# Shaping a minibinder for an actinomycete polyketide cyclase family protein

The target, a polyketide cyclase/dehydrase/lipid transport protein from Actinomycetes: MITVSRTLQVAPSPSVVFAYLEDFTRTQEWDPGTVTTTRSDPPGTALGVGAHFHNVSTYRGRETQLDYVCTVHEQDRHLVFEGRNRTVHAADDLTLAPSATGGTVVTYRARFAFQRWVRYVEPFLRRGFEPIADETVARLTEVLDRLP

The starting binder, a helical chain of 93 residues: NKKSEKVIKLVRKKLLKFLKKKLKNGGKKSKDAIREAKKFLKDDDYASAAEILEAVPGFNELMEKLDPIIEEYISPSEYKKLANAFKEVFDEV

Modelled complex:
């Protein structure tokens, strides 16, 4: 299992940040690898636990797809999205806390569990994840600080 | 240890035999997939290689047969040796 964790501080309040992040289709704006993230529920389905998304991403010029579901939706405090395909199970874990200065501290934890025989090559996969996490945090900070 | 080394040699042998057979007698799609996976592994892109190899007929079945032996005799601390063996086999073909 590969885990990356980053903490960022942004100006908007936890409720503003949460409202943006709970819509996982917004990953198109802040996740550098994402080409599209779309709802895979019937139209009008509410956000929250059980909301489903289809993610199309690129890695080293190749397209990959994961199906995501929101598994934790704790208003203004905690969101988890779990994605899967045949080779990987991913989890994006976002915790929010008020900052002492009035904004929000976001802790982003991404976990990747590779499946079947792909587990045996995990030692070689970790090297590529840290720079991606750094780029993601930089863009997420920029996007969140622009929220009204 | 001697048991884990024997298992790595077995895995190498089985994988090499499978790939050589596919490159000799397989369809164009299987041959192209193996060649592309070879390029990805050379660049340490194991995720892309895995995705391509899952589409090669018989590859998942081979790995499913090998999984129990690997799990019994090869600890996670030795996965680097096993992954190197995979890469070396693809370099050979």
């Amino acid at each position: 299992m590969i885990t990356v964790s980053r903490t960022l501080q942004v100006a908007p309040s936890p409720s503003v940040v949460f409202a943006y992040l709970e819509d996982f289709t917004r990953t198109q704006e802040w996740d550098p690898g994402t080409v599209t993230t779309t709802r895979s529920d019937p139209p009008g389905t509410a956000l929250g636990v059980g909301a489903h998304f289809h993610n199309v991403s690129t890695y080293r010029g190749r397209e990959t797809q994961l199906d995501y579901v929101c598994t934790v939706h704790e208003q203004d405090r905690h969101l988890v999205f779990e994605g899967r395909n045949r080779t990987v199970h991913a989890a994006d874990d976002l915790t929010l806390a008020p900052s002492a200065t009035g904004g929000t501290v976001v802790t982003y934890r991404a976990r990747f569990a590779f499946q079947r025989w792909v587990r045996y090559v995990e030692p070689f996969l970790r090297r590529g994840f840290e720079p991606i996490a750094d780029e993601t945090v930089a863009r997420l900070t920029e996007v969140l600080d622009r929220l009204p | 240890n001697k048991k884990s080394e024997k298992v790595i040699k077995l895995v190498r042998k089985k994988l090499l035999k499978f790939l050589k057979k596919k490159l000799k007698n397989g369809g164009k799609k299987s041959k192209d997939a193996i060649r592309e996976a070879k390029k990805f592994l050379k660049d340490d892109d194991y995720a892309s290689a895995a995705e391509i190899l899952e589409a090669v007929p018989g590859f998942n079945e081979l790995m499913e047969k090998l999984d129990p032996i690997i799990e019994e005799y090869i600890s996670p601390s030795e996965y680097k040796k096993l992954a190197n063996a995979f890469k070396e086999v693809f370099d050979e073909v």

The target's site includes a helical stretch carrying W117, V118, R119, Y120, V121, P123, F124 and L125. Strands contribute Y59, R62 and T64, and loops add R60, R86, T87 and R116.

All structures and binding outcomes here are computed, not measured. Each step modifies the best design so far and is compared with it. Replaced residues are always the binder's, and their contact partners the target's.

## The target's helical face

Problem 1. G27 has no lasting target contact, while Y46 rests against V121, F124 and L125. Following G27S and Y46W, how does predicted binding compare?

Solution. It is better, and both replacements are kept. Binder W46 meets the same partners, and binder N60 gains a hydrogen bond to W117. Since S27 stays out of the interface, the larger ring covering a hydrophobic patch is the likelier cause.

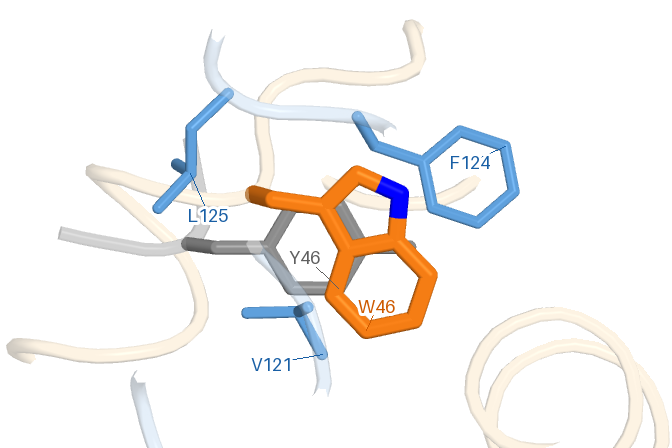
Y46W beside V121, F124 and L125, with the old side chain gray, the new one orange and target residues blue. The close-ups each come from a single predicted structure, whose polar contacts are dashed; the text counts only contacts that most of the models share.

Problem 2. I70 lies against Y120, and K80 against P123. Might the I70K, K80L variant be expected to bind more poorly?

Solution. Yes, much poorer binding is expected. No reliable placement emerges. Putting charge into the nonpolar contact with Y120 may be responsible, though K80L could contribute.

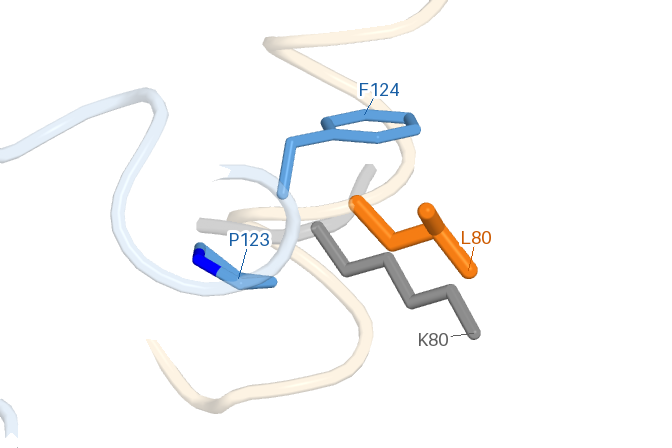
K80L with target P123 and F124.

Problem 3. S48 grazes R60 and R62, and I70 touches Y120. Which way do S48R and I70F shift predicted affinity?

Solution. Sharply downward, leaving the binder's position uncertain. Arginine may repel the target's arginines, or phenylalanine may fit poorly where isoleucine sat.

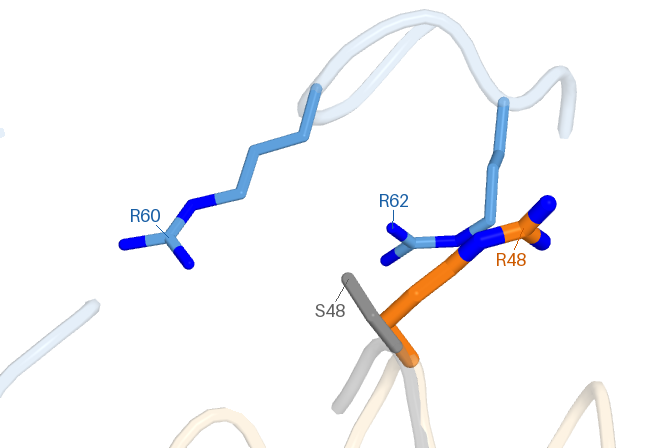
S48R, laid onto the earlier design's pose, near target R60 and R62.

## Around target W117 and Y120

Problem 4. L53 contacts W117, and F86 contacts V121. In what direction, if any, would L53E and F86H move modelled binding?

Solution. Far downward, with no dependable complex. Both replacements bring polarity to hydrophobic contacts, plausibly a costly exchange.

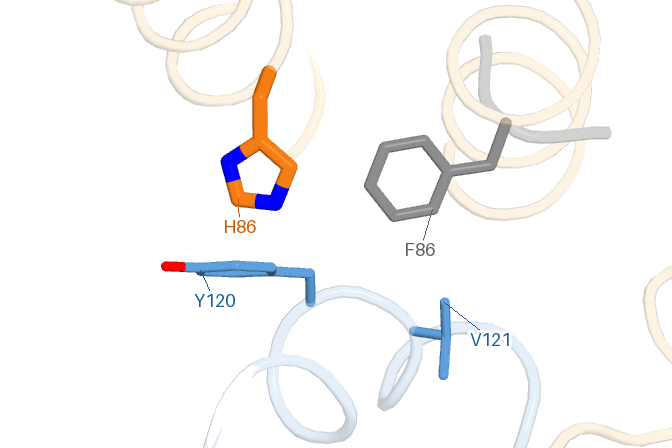
F86H, overlaid on the earlier pose, with target Y120 and V121.

Problem 5. F59 leans on W117, and N60 hydrogen-bonds to it. If you tried F59I and N60W, what would you anticipate?

Solution. A large predicted decline, and no trustworthy binding arrangement. Losing an aromatic partner and a hydrogen-bond acceptor probably leaves W117 poorly held.

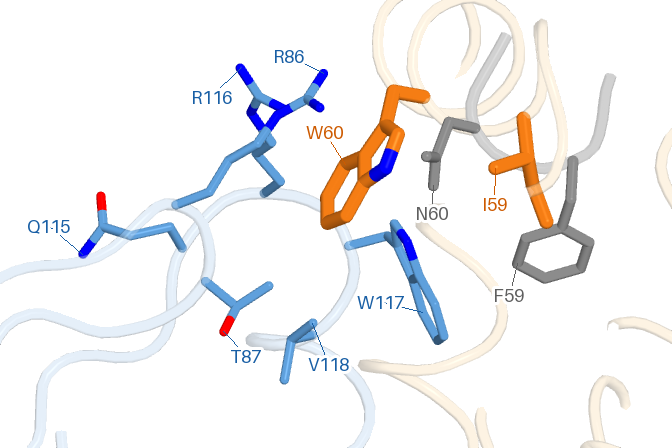
F59I and N60W near target R86, R116 and W117.

Problem 6. E54 forms a salt bridge with R116 and touches W117, to which N60 hydrogen-bonds. Does the E54Q, N60D variant show enhanced predicted affinity?

Solution. Yes, and both are carried forward. Binder Q54 hydrogen-bonds to T87 and R116, while D60 retains the W117 bond and adds a salt bridge to R86. The negative charge may be better placed at binder position 60.

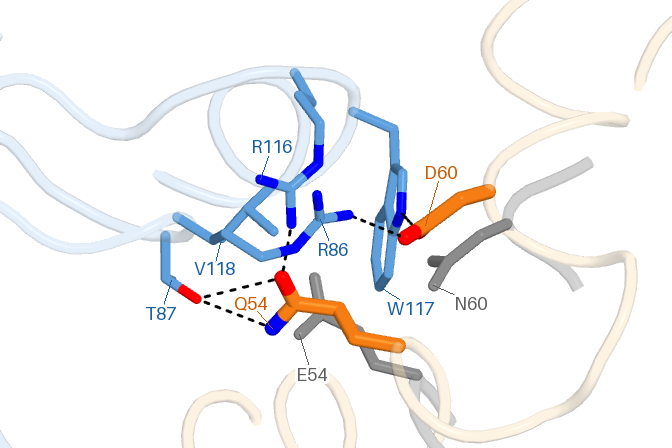
E54Q and N60D among target R86, T87, R116 and W117.

Problem 7. D45 pairs with R60, D67 hydrogen-bonds to Y120, and I70 flanks that ring. Following D45K, D67L and I70K, how does computed binding compare?

Solution. It is much worse, and the binder cannot be placed reliably. Reversed charge beside R60, a missing hydrogen bond and lysine against Y120 are all plausible causes.

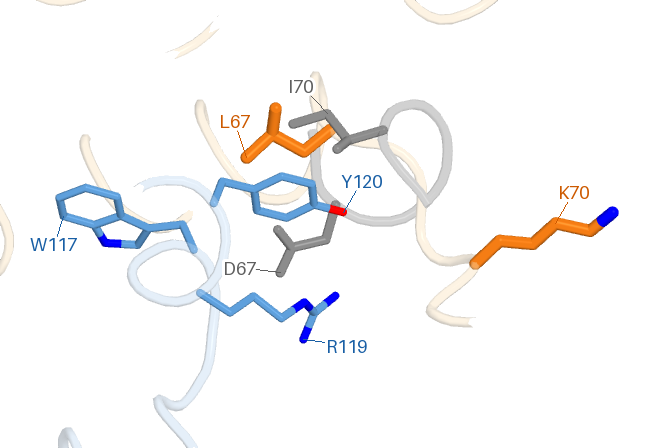
D67L and I70K near target W117, R119 and Y120.

Problem 8. W46 covers V121 and F124, and L53 meets W117. Might the W46M, L53T variant be expected to bind more poorly?

Solution. Yes, far more poorly. Both new residues keep those partners, but hydrogen bonds from binder Q54 to R116 and from D60 to W117 disappear. The smaller side chains may support the interface less well.

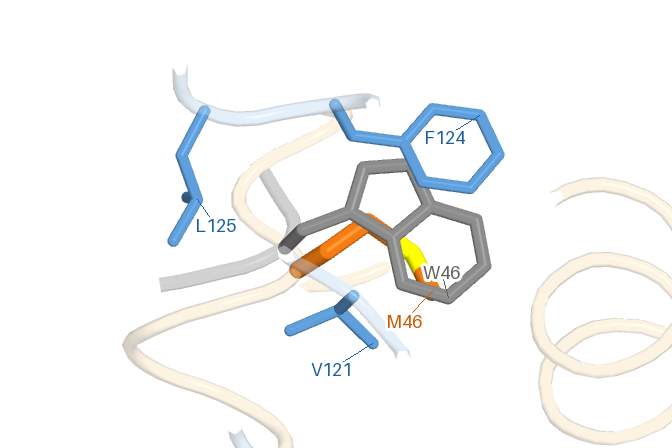
W46M beside target V121, F124 and L125.

Problem 9. M63 touches W117 and Y120, and D67 hydrogen-bonds to Y120. Predict how M63H and D67Q shift affinity.

Solution. Affinity likely drops steeply. Binder H63 takes over hydrogen bonding to Y120, Q67 only brushes it, and the salt bridge from binder D45 to R60 is lost. Flexible, nonpolar methionine may suit these rings better than histidine.

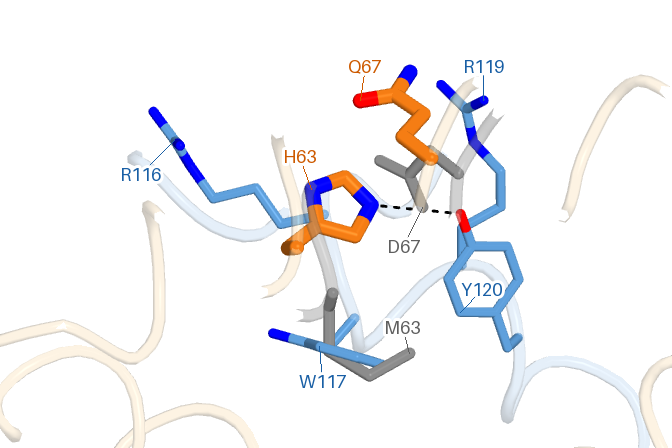
M63H and D67Q with target R116, W117, R119 and Y120.

## The strands and neighboring patches

Problem 10. E51 skims R62, E63 and T64, while A83 contacts V121 and F124. In what direction, if any, would E51L and A83G move predicted binding?

Solution. Upward, so both stay. Binder L51 settles against R62 and T64, while G83 makes little contact. Leucine probably uses the nonpolar parts of those target side chains, though glycine's share is unknown.

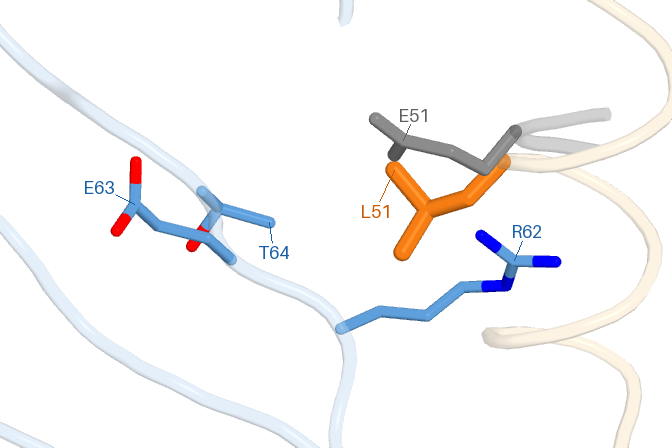
E51L beside target R62, E63 and T64.

Problem 11. F40 grazes R62, F59 touches W117, and E71 forms a salt bridge with R119. What would you anticipate from F40N, F59K and E71T?

Solution. A large predicted decline, without a credible placement. As in step 5, removing the ring at binder position 59 is suspect, but losing the charge pair could also matter.

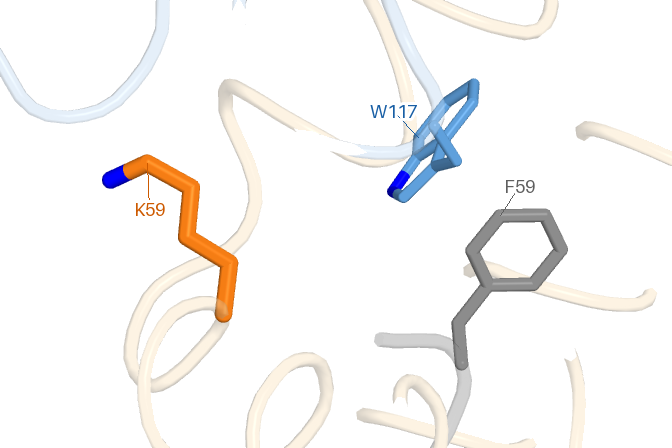
F59K, superimposed on the earlier pose, beside target W117.

Problem 12. W46 contacts V121 and F124, L51 contacts R62 and T64, and Q54 hydrogen-bonds to T87 and R116. Does restoring the starting residues through W46Y, L51E and Q54E enhance predicted affinity?

Solution. No, it is greatly diminished. Binder E54 forms salt bridges with R86 and R116, and E51 hydrogen-bonds to T64, but binder E36 loses its bridge to R62. The new polar contacts apparently cannot make up for reduced hydrophobic coverage.

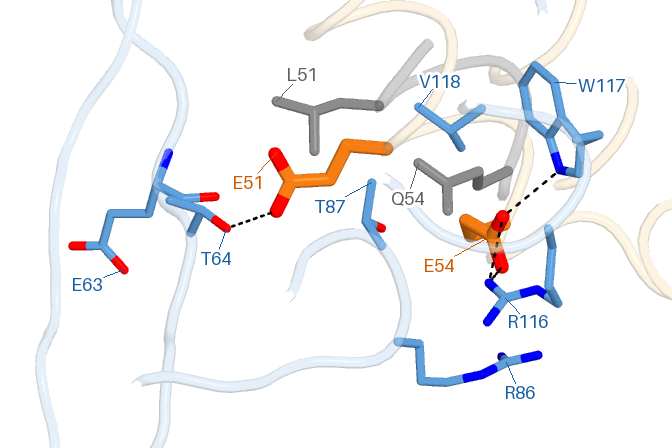
Q54E and L51E near target T64, R86, T87 and R116.

Problem 13. W46 rests on V121 and F124, and S48 lies at the edge of Y59 and R60. Following W46F and S48W, how does modelled binding compare?

Solution. It is much worse. Binder F46 keeps its partners and W48 reaches Y59, R62 and T64, but binder D45 and A47 lose packing against R60 and Y59, respectively. Bulk at position 48 may displace its neighbors, or the smaller ring at 46 may cover too little.

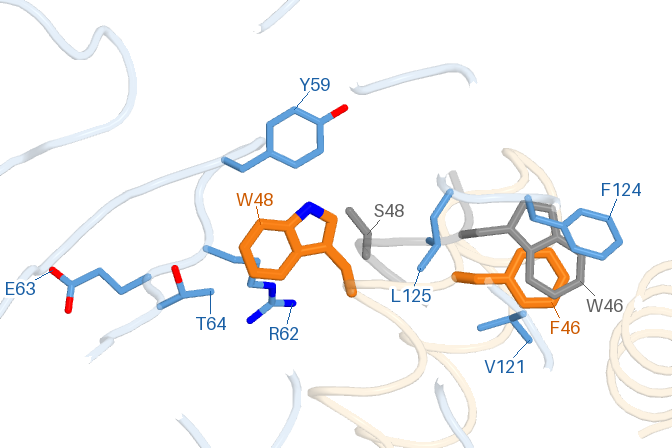
W46F and S48W with target Y59, R62, T64, V121 and F124.

## Binder helices 3 and 5

Problem 14. K80 and N84 both touch F124. Might the K80R, N84L variant be expected to bind more poorly?

Solution. No, binding should be similar, and the pair is not adopted. Both still meet F124, and binder R80 hydrogen-bonds to the P123 backbone. The contacts do not explain why this brings no gain.

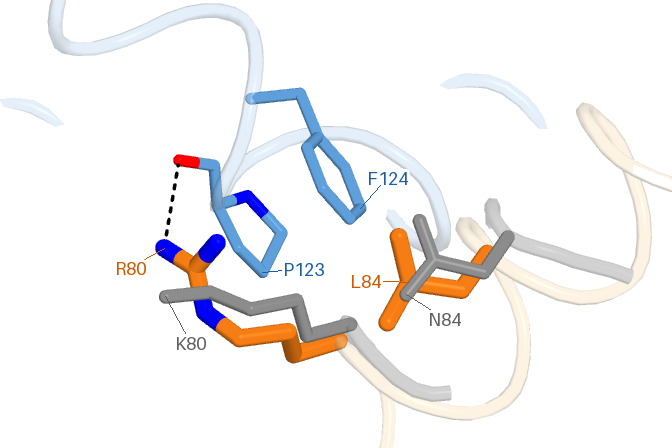
K80R and N84L beside target P123 and F124.

Problem 15. A50 brushes W117 and V118, L53 contacts W117, and L82 contacts Y120. Predict how A50N, L53F and L82Y shift affinity.

Solution. Affinity likely falls a long way, and no convincing complex forms. Enlarging these side chains together, with added polarity at 50 and 82, may disrupt the fit around the target's rings.

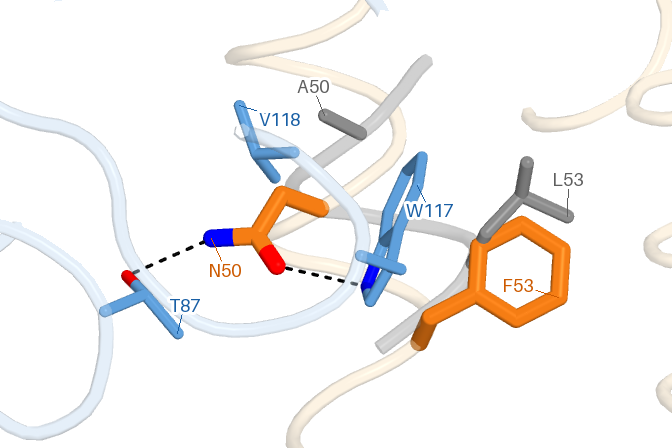
A50N and L53F near target T87, W117 and V118.

Problem 16. A47 touches Y59, and L53 touches W117. In what direction, if any, would A47M and L53W move computed binding?

Solution. It stays about level, so neither is kept. Binder M47 also reaches F114, L125 and F129, and W53 remains against W117. Position 53 can apparently accept a large ring here, so size alone at that position is unlikely to explain step 15.

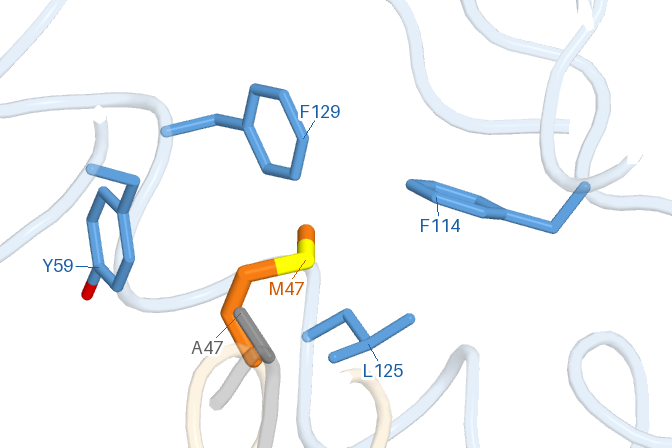
A47M with target Y59, F114, L125 and F129.

Problem 17. F40 grazes R62, L82 meets Y120, and N84 meets F124. If you tried F40A, L82I and N84L, what would you anticipate?

Solution. A predicted improvement, and all three are kept. Binder A40 leaves the interface, I82 and L84 retain their partners, and binder L51 and F86 gain contact with Y59 and W117, respectively. Subtle repacking may be responsible. N84L brought no gain alongside K80R, so it cannot simply take the credit.

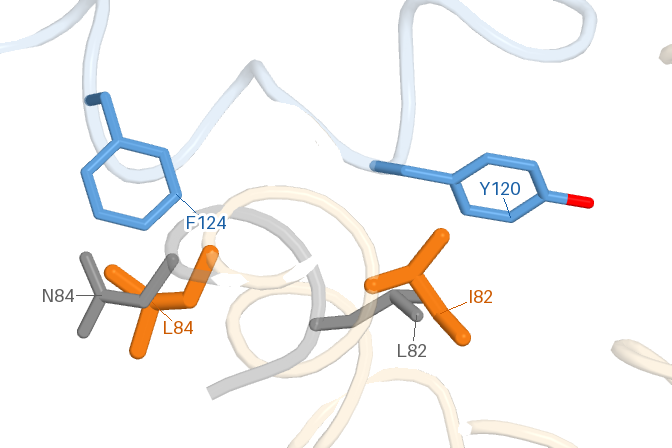
L82I and N84L against target Y120 and F124.

## The whole interface

The best design overall combines G27S, F40A, Y46W, E51L, E54Q, N60D, L82I, A83G and N84L. It has a confidently modelled interface and is predicted to bind far better than the start.

Its sequence: NKKSEKVIKLVRKKLLKFLKKKLKNGSKKSKDAIREAKKALKDDDWASAALILQAVPGFDELMEKLDPIIEEYISPSEYKKIGLAFKEVFDEV

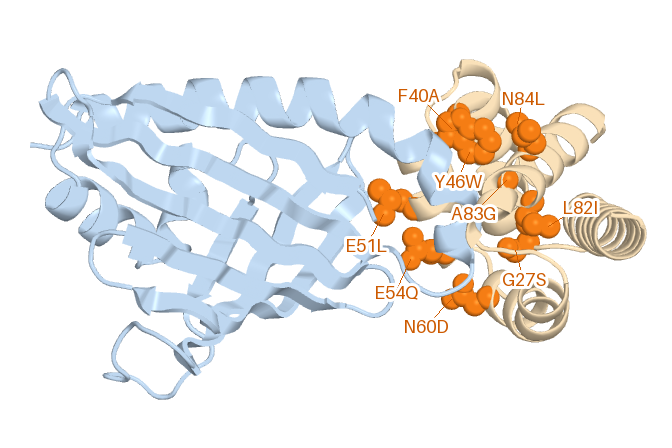
The final complex, with the target pale blue, the binder pale orange and side chains that differ from the start as orange spheres.

The predictions favor hydrophobic coverage of the target's helical face. Binder L53, F59, M63 and F86 surround W117. Binder M63, I70, Y79 and I82 enclose Y120, while W46 covers V121 and F124, with L84 also on F124. Against the strands, they favor leucine at binder position 51.

Polar residues are favored where they have specific partners. Binder E36, D45 and E71 pair with R62, R60 and R119, respectively, and D60 pairs with R86 and R116 while hydrogen-bonding to W117. Binder D67 hydrogen-bonds to Y120, and neutral Q54 to T87.

The predictions argue against charged or polar side chains at binder positions 53, 59, 63 and 70, smaller ones at 46, and bulky ones at 48. Because the replacements came in groups, these preferences remain inferences, and additional contacts alone do not ensure better predicted binding.